# Nanobody variants against a DUF59 domain-containing protein

The target is a DUF59 domain-containing protein from Lactobacillales.

Target sequence: MSDSLNELPTEQQIMNERILEQLELVIDPELGIDIVNLGLVYQVEYREQNIAYVLMTLTTPACPLADIIFDEVDKAVKSLEEVDEVELELSFYPPWQPDRMSRYARIALGFSG

Starting nanobody, numbered sequentially along the chain: QVQLVQSGGGLVQAGGSLRLSCAASVRISRSYEFGWYRQAPGKQRELVADIGSYGSIIYADSGKGRFTISRDNAKNTVYLQMNRLKPEDTAVYYCHAENILEKSDGAWGQGTQVTVSS

Modelled complex:
């Protein structure tokens, strides 16, 4: 496949980027960092029938803020006119570890970079 | 696989400026985080500046106020503008890219020498 940098992105690539942008607005209320920089988002995919698929995790399986975060994910992604439904899948495999965070998030939270 | 090609280093007198460039081989997406690191002889590689897709920028104390990281997604290139250079800034500079959705070791540029003479 050509790595040409002059090719325009596909509609799915554009929509995946827009979904990810909305997820960056979802702030973990305890940590004060968005869920994308926290490394909680594993995959996004715009699908047929205007469905946005979001594969994500939590820092622990017993996260007490899970329902709040899930509601904010649904709200943020549905703000896109092109999205009718959000299919959110929760997975703890692979388990979340602090090294999944962006460099920005690790430094902001005081972890070694 | 992402490949990173660096340019813009060299020899400069103290007080001068250099702009480092780091060009990616493929279209970079919003999920990529970029960083500039440096390694002086006998020292460990250290972070200089970090930039995420969303405008989250971190500067290490050593270059804060003098260095500016930026990205131009249309050109798939990340820059480090270094002003008021000091001899202590002499090092090999490396750019690094990592996809924050698919965490891995990421990709490193080949390195470029920056030498600041007094």
């Amino acid at each position: 496949m050509s790595d040409s940098l002059n090719e325009l992105p596909t509609e799915q690539q554009i929509m995946n980027e827009r979904i990810l942008e909305q997820l960056e607005l979802v702030i973990d209320p305890e940590l004060g960092i968005d869920i994308v920089n926290l490394g909680l988002v594993y995959q996004v995919e715009y699908r047929e029938q205007n469905i946005a698929y979001v594969l994500m995790t939590l820092t622990t399986p017993a996260c007490p803020l899970a329902d709040i975060i899930f509601d904010e994910v649904d709200k943020a992604v549905k703000s896109l006119e092109e999205v009718d439904e959000v299919e959110l899948e929760l997975s703890f495999y692979p388990p979340w570890q602090p090294d999944r965070m962006s460099r920005y998030a690790r430094i902001a939270l005081g972890f070694s970079g | 696989q992402v490949q990173l090609v660096q340019s813009g280093g060299g020899l400069v007198q103290a007080g001068g400026s250099l702009r480092l460039s780091c060009a990616a081989s493929v279209r970079i997406s919003r999920s990529y985080e970029f960083g500039w690191y440096r390694q002086a002889p006998g020292k460990q590689r250290e972070l200089v500046a970090d930039i995420g897709s969303y405008g989250s920028i971190i500067y290490a104390d050593s270059g804060k106020g003098r260095f500016t990281i930026s990205r131009d997604n249309a050109k798939n290139t990340v820059y480090l503008q270094m002003n008021r250079l000091k001899p202590e800034d002499t090092a090999v500079y490396y750019c690094h890219a990592e996809n924050i959705l698919e965490k891995s070791d990421g990709a490193w540029g080949q390195g470029t020498q920056v030498t600041v003479s007094s």

All structures and effects on binding described here are computed predictions, not measurements.

## The binder's loops and the target's charged residues

The first variant combines Arg30→Glu, Ser56→Leu and Lys103→Arg. The binder's Arg30 forms a salt bridge with target Glu24 and contacts Glu17 and Glu21, while Ser56 meets target Tyr104 and Lys103 meets target Arg100 and Met101. Predicted affinity falls. Arg103 in the binder gains a salt bridge to target Asp99 and Leu56 keeps Tyr104, but Glu30 only grazes the surface. Placing a negative charge among glutamates is the likely cost.

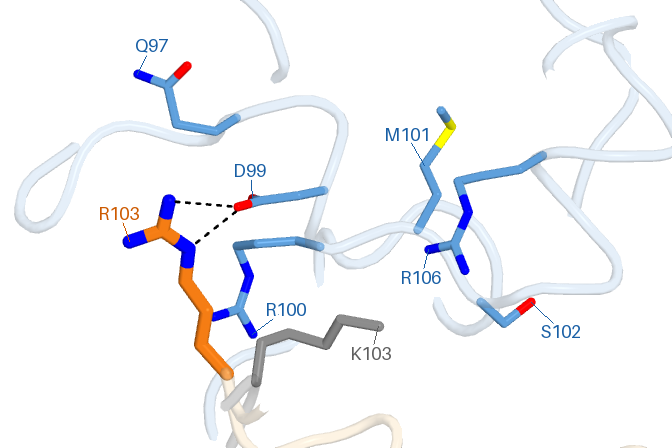
Lys103→Arg near target Asp99, Arg100 and Met101, with the old side chain gray, the new one orange and target residues blue. Each close-up shows one of several predicted models, with close polar atoms joined by dashes; the text counts only contacts that most of the models share.

Next come Ser31→Tyr, Glu33→Phe and Asp50→Phe. Ser31 brushes target Leu20, Glu33 hydrogen-bonds to the backbone of target Arg103 and Tyr104, and Asp50 rests against that arginine. The variant is predicted to bind far more weakly, and no reliable binding position emerges. Aromatic rings probably cannot satisfy the polar groups that the two acids served.

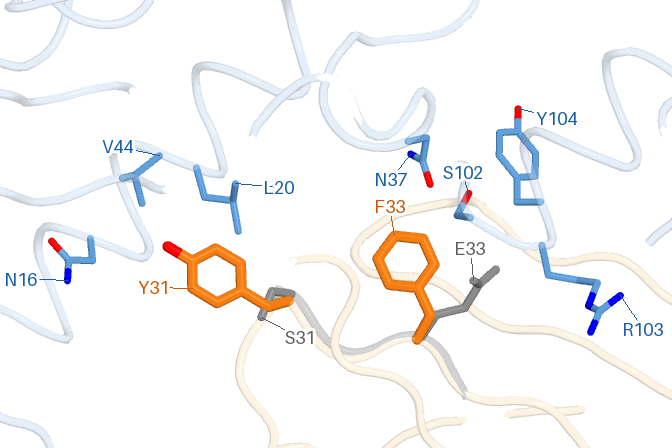
Glu33→Phe and Ser31→Tyr, superimposed on the earlier design's pose, near target Leu20, Arg103 and Tyr104.

Arg27→Pro, Glu33→Asp and Lys103→Tyr replace residues that hydrogen-bond to the target's backbone: at Glu7, at Arg103 and Tyr104, and at Met101, respectively. Predicted affinity decreases sharply, again leaving the placement uncertain. Aspartate keeps the charge but may lack the reach, although proline or tyrosine could also be responsible.

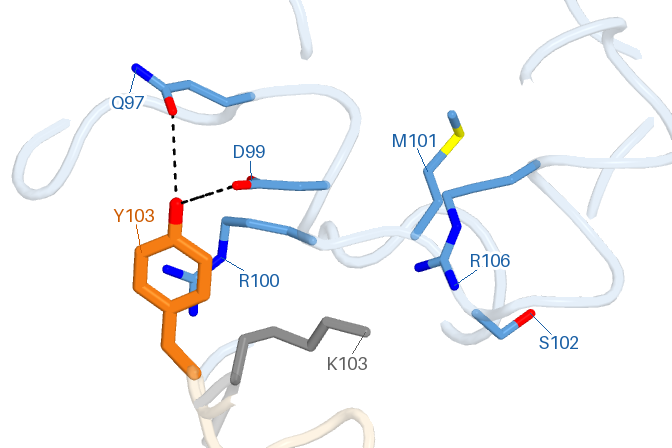
Lys103→Tyr near target Asp99, Arg100 and Met101.

## Around target Glu17, Glu24 and Ser102

Ser29→Leu, Tyr54→Asn and Val in place of Ile100 (Ile100→Val) involve one position in each CDR. Ser29 skims target Glu17, Tyr54 leans on Glu24, and Ile100 contacts Val36 and Ser102. This set is expected to help and becomes the running best. Leu29 now lies against Glu17, Asn54 keeps Glu24, and Val100 keeps only Ser102. Leucine's added surface may explain the gain, but no replacement is tested alone.

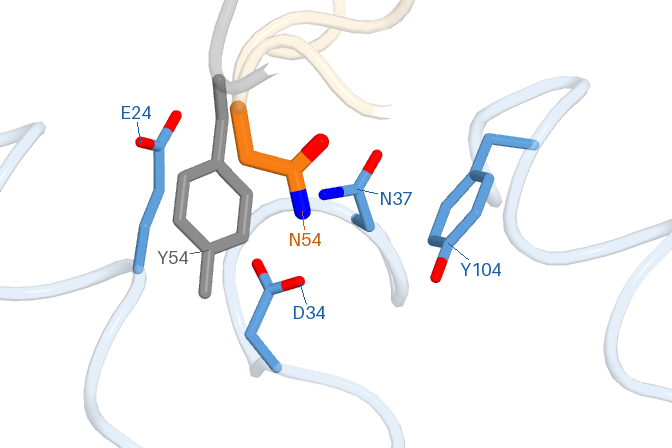
Tyr54→Asn near target Glu24, Asp34 and Asn37.

On this new background come Arg27→Tyr, Phe34→Gln and Asn54→His. Arg27 bonds to target Glu7, Phe34 lightly touches Arg103, and Asn54 sits against Glu24. Predicted affinity falls steeply. His54 adds a hydrogen bond to target Asn37, but Tyr27 trades its bond for contact with Pro9 and Gln34 has no stable partner. Phenylalanine at 34 usually points into the nanobody's core, so a polar replacement may unsettle CDR1.

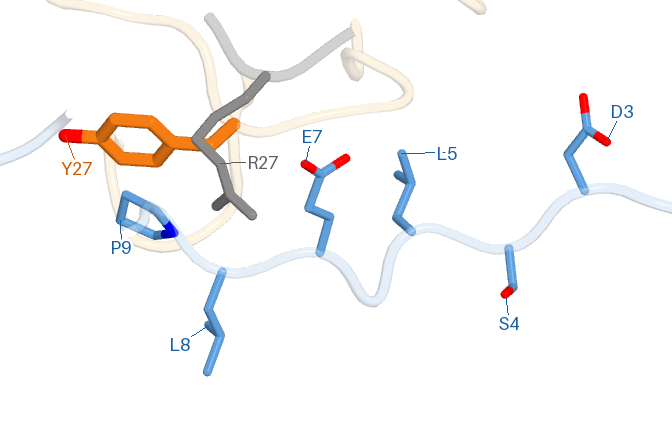
Arg27→Tyr near target Glu7 and Pro9.

In CDR3, the replacements are Glu98→Asp, Leu101→Ala and Lys103→Phe. Glu98 forms a salt bridge with target Arg103, Leu101 covers Leu20 and Val41, and Lys103 contacts Arg100 and bonds to Met101. The combination is expected to hurt badly. Asp98 loses its salt bridge, Ala101 loses Val41, and Phe103 loses the hydrogen bond. Shorter side chains at 98 and 101 probably fall short of their partners.

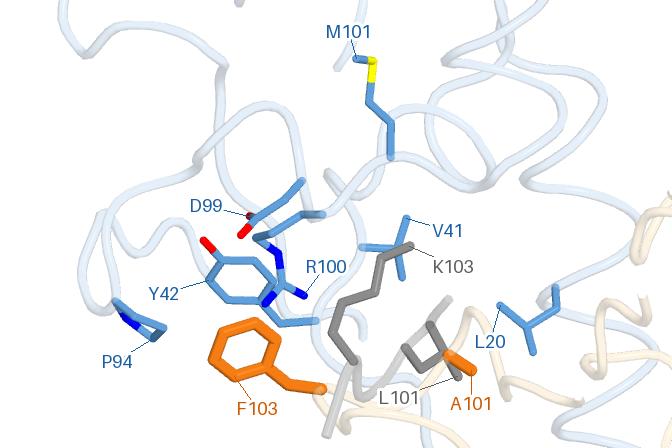
Lys103→Phe and Leu101→Ala near target Leu20, Val41, Arg100 and Met101.

## CDR2 and the target helix bearing Arg103, Tyr104 and Ile107

Gly52→Thr and Ile58→Leu are tried as a pair. Gly52 has no lasting target contact, whereas Ile58 lies across target Tyr104 and Ile107. The variant is predicted to bind more weakly. Thr52 reaches target Asn37 and Tyr104, but Leu58 retains only Ile107, and the binder's Tyr37 no longer rests against target Arg103. The loop may accommodate threonine only by shifting the fit.

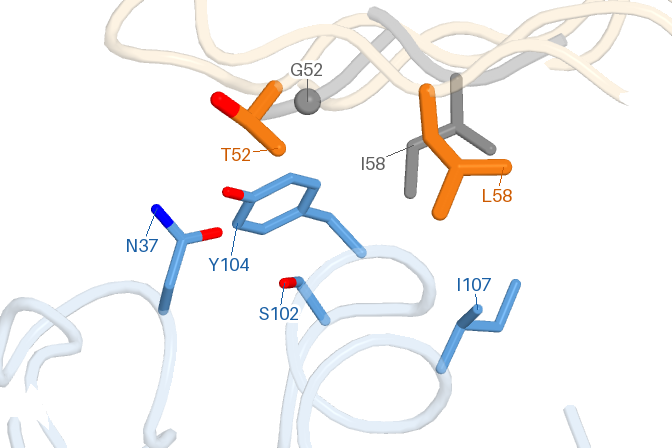
Ile58→Leu and Gly52→Thr near target Asn37, Tyr104 and Ile107.

Asp50→Thr and Ile58→Phe follow. In the running best, Asp50 forms a salt bridge with target Arg103, and Ile58 spans Tyr104 and Ile107. Predicted affinity drops a long way. Thr50 touches the arginine without the salt bridge, and Phe58 contacts only Ile107. A branched threonine may be a poor match for the space beside Arg103.

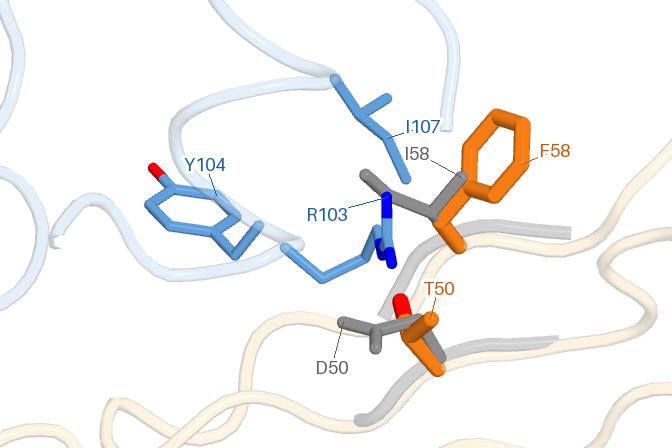
Ile58→Phe and Asp50→Thr near target Arg103, Tyr104 and Ile107.

Another variant carries Ser31→Asn, Asp50→Tyr and Asn54→Val, where the existing residues graze target Leu20, pair with Arg103 and contact Glu24, respectively. This is predicted to be very harmful. Asn31 makes only faint contacts and Val54 keeps Glu24. Tyr50 spreads over target Arg103, Tyr104 and Ile107, yet the binder's Arg30 loses its backbone hydrogen bond to target Glu17. The large ring may gain local contact by displacing the rest of the binder.

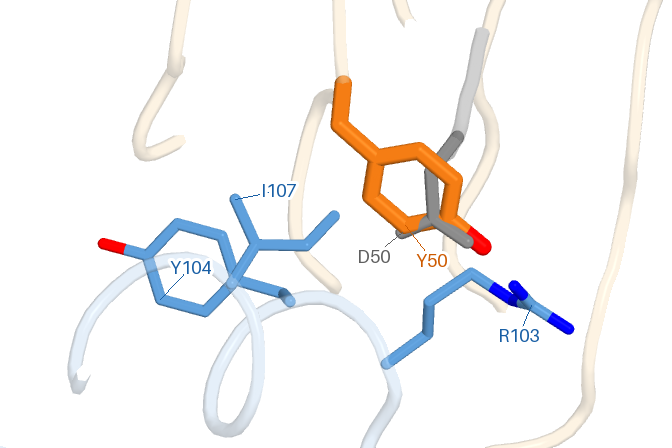
Asp50→Tyr near target Arg103, Tyr104 and Ile107.

Gly52→Thr and Ile58→Leu return, now with Ser53→Gly. Gly52 has no steady partner, Ser53 hydrogen-bonds to target Glu24, and Ile58 contacts Tyr104 and Ile107. Predicted affinity rises, and all three replacements enter the running best. Gly53 gives up the hydrogen bond, but Thr52 meets Tyr104 and Leu58 holds both Tyr104 and Ile107. Because the pair alone was predicted to hurt, Gly53 makes the difference in this setting. Its flexible backbone probably lets the loop settle around threonine.

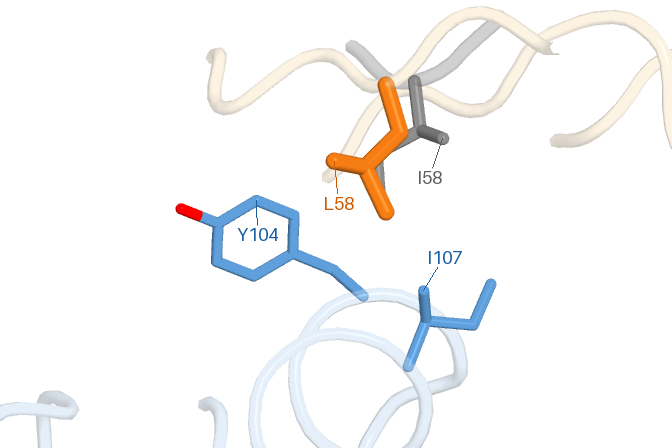
Ile58→Leu near target Tyr104 and Ile107.

Phe34→Ala, Thr52→Asp and Leu58→Thr come next. Phe34 brushes target Arg103, while Thr52 and Leu58 both lie against Tyr104, with Leu58 also on Ile107. Predicted affinity decreases greatly. Ala34 makes no stable contact, Asp52 bonds to target Asn37, and Thr58 keeps only Ile107. Uncovering the tyrosine with small polar residues is one likely cost, and lost core support at 34 is another.

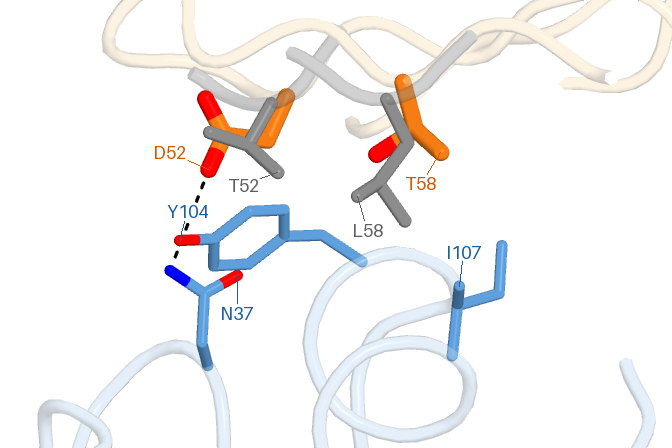
Thr52→Asp and Leu58→Thr near target Asn37, Tyr104 and Ile107.

## The target's N-terminus and the area around Tyr104

With Arg27→Asn, Gly35→Leu and Leu58→Tyr, the changes span two loops. Arg27 bonds to the target's backbone at Asp3, Ser4 and Glu7 and touches Pro9, Gly35 skims Arg103, and Leu58 covers Tyr104 and Ile107. The set is predicted to be harmless but no better, so the running best stays. Asn27 only grazes the target, Leu35 rests against Arg103, and Tyr58 keeps Ile107. Either the N-terminal bonds contribute little or gains elsewhere offset their loss.

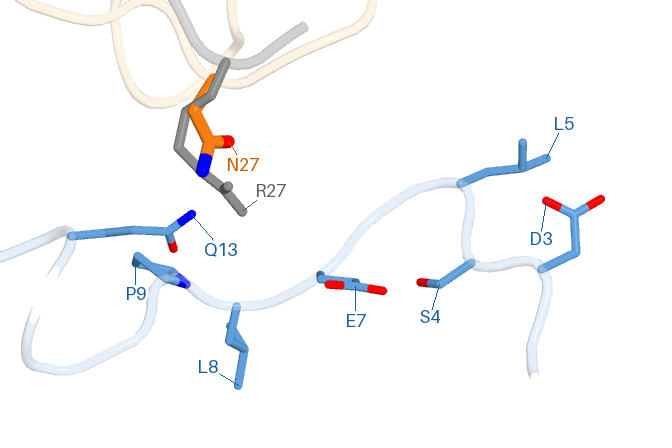
Arg27→Asn near target Asp3, Ser4, Glu7 and Pro9.

Tyr32→Met is then paired with Ser56→Leu. Tyr32 has only a glancing contact with target Asp3, and Ser56 sits against Tyr104. The variant is predicted to bind more tightly and becomes the running best. Met32 has no steady partner, while Leu56 lies against Tyr104. The binder's Asn54 gains hydrogen bonds to target Asp34 and Asn37, and its Glu98 gains a salt bridge to Arg106. Leucine plausibly covers the ring better than serine, a benefit that Glu30 may have masked in the first variant, though Met32 could also contribute.

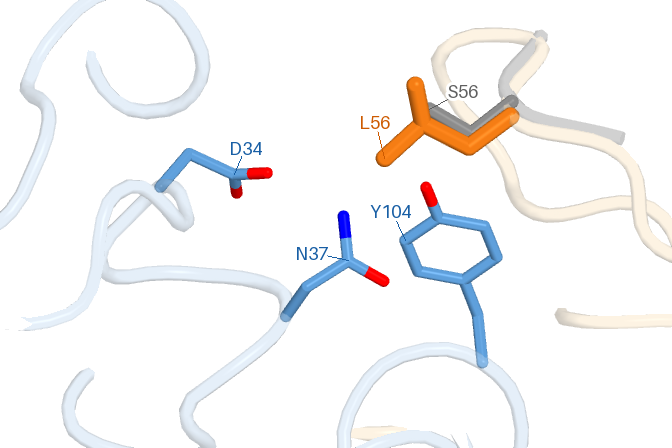
Ser56→Leu near target Asp34, Asn37 and Tyr104.

## The target's backbone at Arg103 and nearby hydrophobic patches

Glu33→Ser, Asp50→Glu and Leu56→Phe alter the binder's bonds to the backbone of target Arg103 and Tyr104, its contact with the arginine and its contact with the tyrosine, respectively. Together they are expected to hurt considerably. Ser33 only brushes target Ser102, Glu50 takes over the backbone bonds, and Phe56 stays on Tyr104. The binder's Asn54 loses its bond to target Asp34. Supplying the same backbone bonds from position 50 may demand a less favorable geometry.

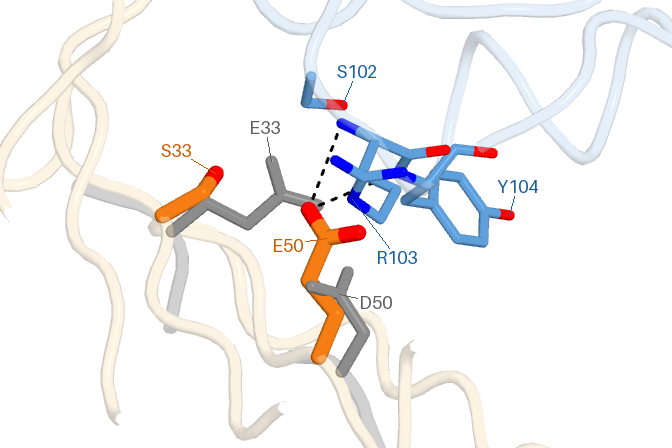
Asp50→Glu and Glu33→Ser near target Ser102, Arg103 and Tyr104.

Glu33→Gln and Leu58→Asn preserve side-chain size fairly closely. Glu33 bonds to the backbone of target Arg103 and Tyr104, and Leu58 covers Tyr104 and Ile107. Predicted affinity falls. Gln33 keeps the bond to Arg103 but loses the one to Tyr104, and Asn58 contacts only Ile107. An amide is probably a poorer acceptor than a carboxylate at the start of this helix, and asparagine offers less hydrophobic cover.

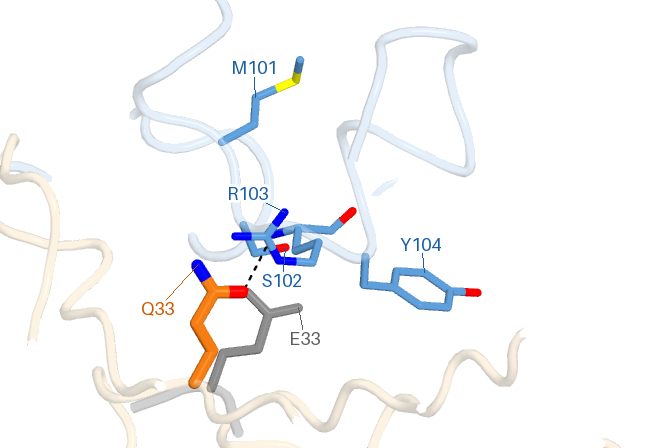
Glu33→Gln near target Ser102, Arg103 and Tyr104.

Ile57→Tyr, Leu58→Phe and Leu101→Met replace residues that graze target Tyr104, span Tyr104 and Ile107, and contact Val41, respectively. Predicted affinity is about unchanged, and the running best is kept. Tyr57 stays peripheral, Phe58 contacts only Ile107, and Met101 adds target Leu20 to Val41. These sites seem to accept other large, mostly nonpolar side chains.

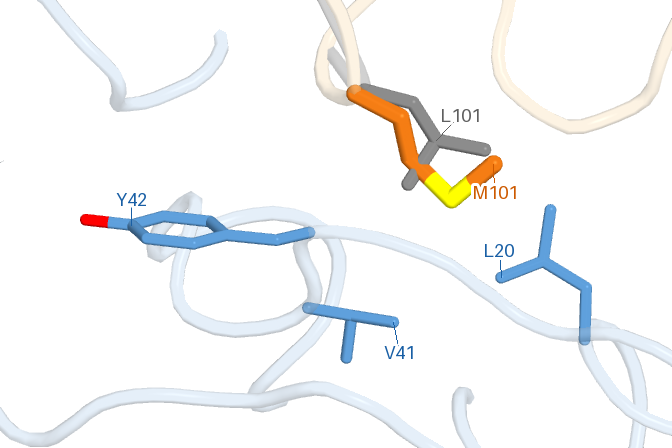
Leu101→Met near target Leu20 and Val41.

Leu58→Phe is also combined with Asp50→Asn and Ile57→Asp. Asp50 rests against target Arg103, Ile57 skims Tyr104, and Leu58 covers Tyr104 and Ile107. The set is predicted to be harmless, with no gain to carry forward. Asn50 keeps Arg103, Asp57 remains at the edge, and Phe58 keeps Ile107. Position 50 therefore seems to depend more on aspartate's size and polar shape than on its charge. Tolerance of Phe58 also points to Thr50 as the likelier problem when those two were combined.

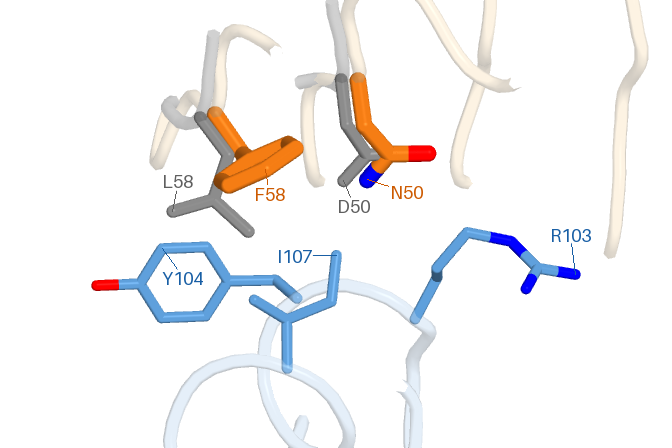
Asp50→Asn and Leu58→Phe near target Arg103, Tyr104 and Ile107.

## What the target wants from a binder

The best design overall carries Ser29→Leu, Tyr32→Met, Gly52→Thr, Ser53→Gly, Tyr54→Asn, Ser56→Leu, Ile58→Leu and Ile100→Val. It is predicted to bind far more tightly than the starting nanobody, with a confidently modelled interface.

Best design: QVQLVQSGGGLVQAGGSLRLSCAASVRILRSMEFGWYRQAPGKQRELVADITGNGLILYADSGKGRFTISRDNAKNTVYLQMNRLKPEDTAVYYCHAENVLEKSDGAWGQGTQVTVSS

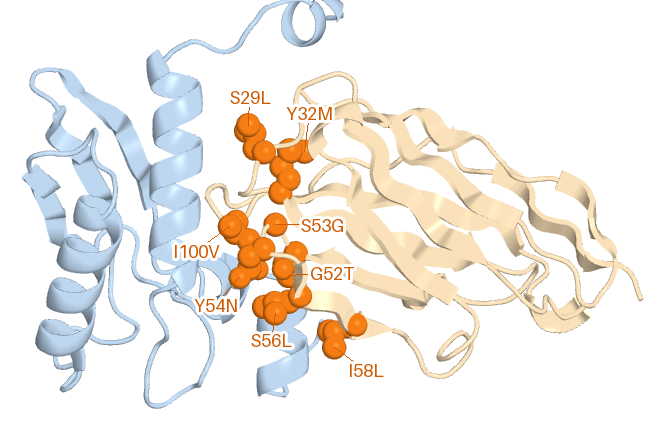
The whole final complex, with the target pale blue, the binder pale orange and side chains that differ from the start as orange spheres.

The predictions favor a binder that surrounds target Arg103. Glutamate at binder position 33 bonds to the backbone there, Glu98 pairs with Arg103 and Arg106, and framework Tyr37 and Leu47 flank Arg103. Position 50 suits aspartate or asparagine. Target Tyr104 and Ile107 favor nonpolar cover from Leu56 and from leucine or an aromatic residue at 58, with Thr52 alongside when Gly53 accompanies it.

On the target's acidic side, the predictions favor the binder's Arg30 against Glu17, Glu21 and Glu24, Leu29 on Glu17, and Asn54 bonding to Asp34 and Asn37. In CDR3, leucine or methionine at 101 covers target Val41, and Lys103 pairs with target Asp99. Position 57 appears permissive.

Most replacements were evaluated in groups, so individual blame remains uncertain. Still, the predictions disfavor replacing the binder's Glu33 or Phe34, shortening Glu98, putting an acid at 30, placing longer, branched or aromatic side chains at 50, using small polar residues at 58, or exchanging Lys103 for an aromatic ring.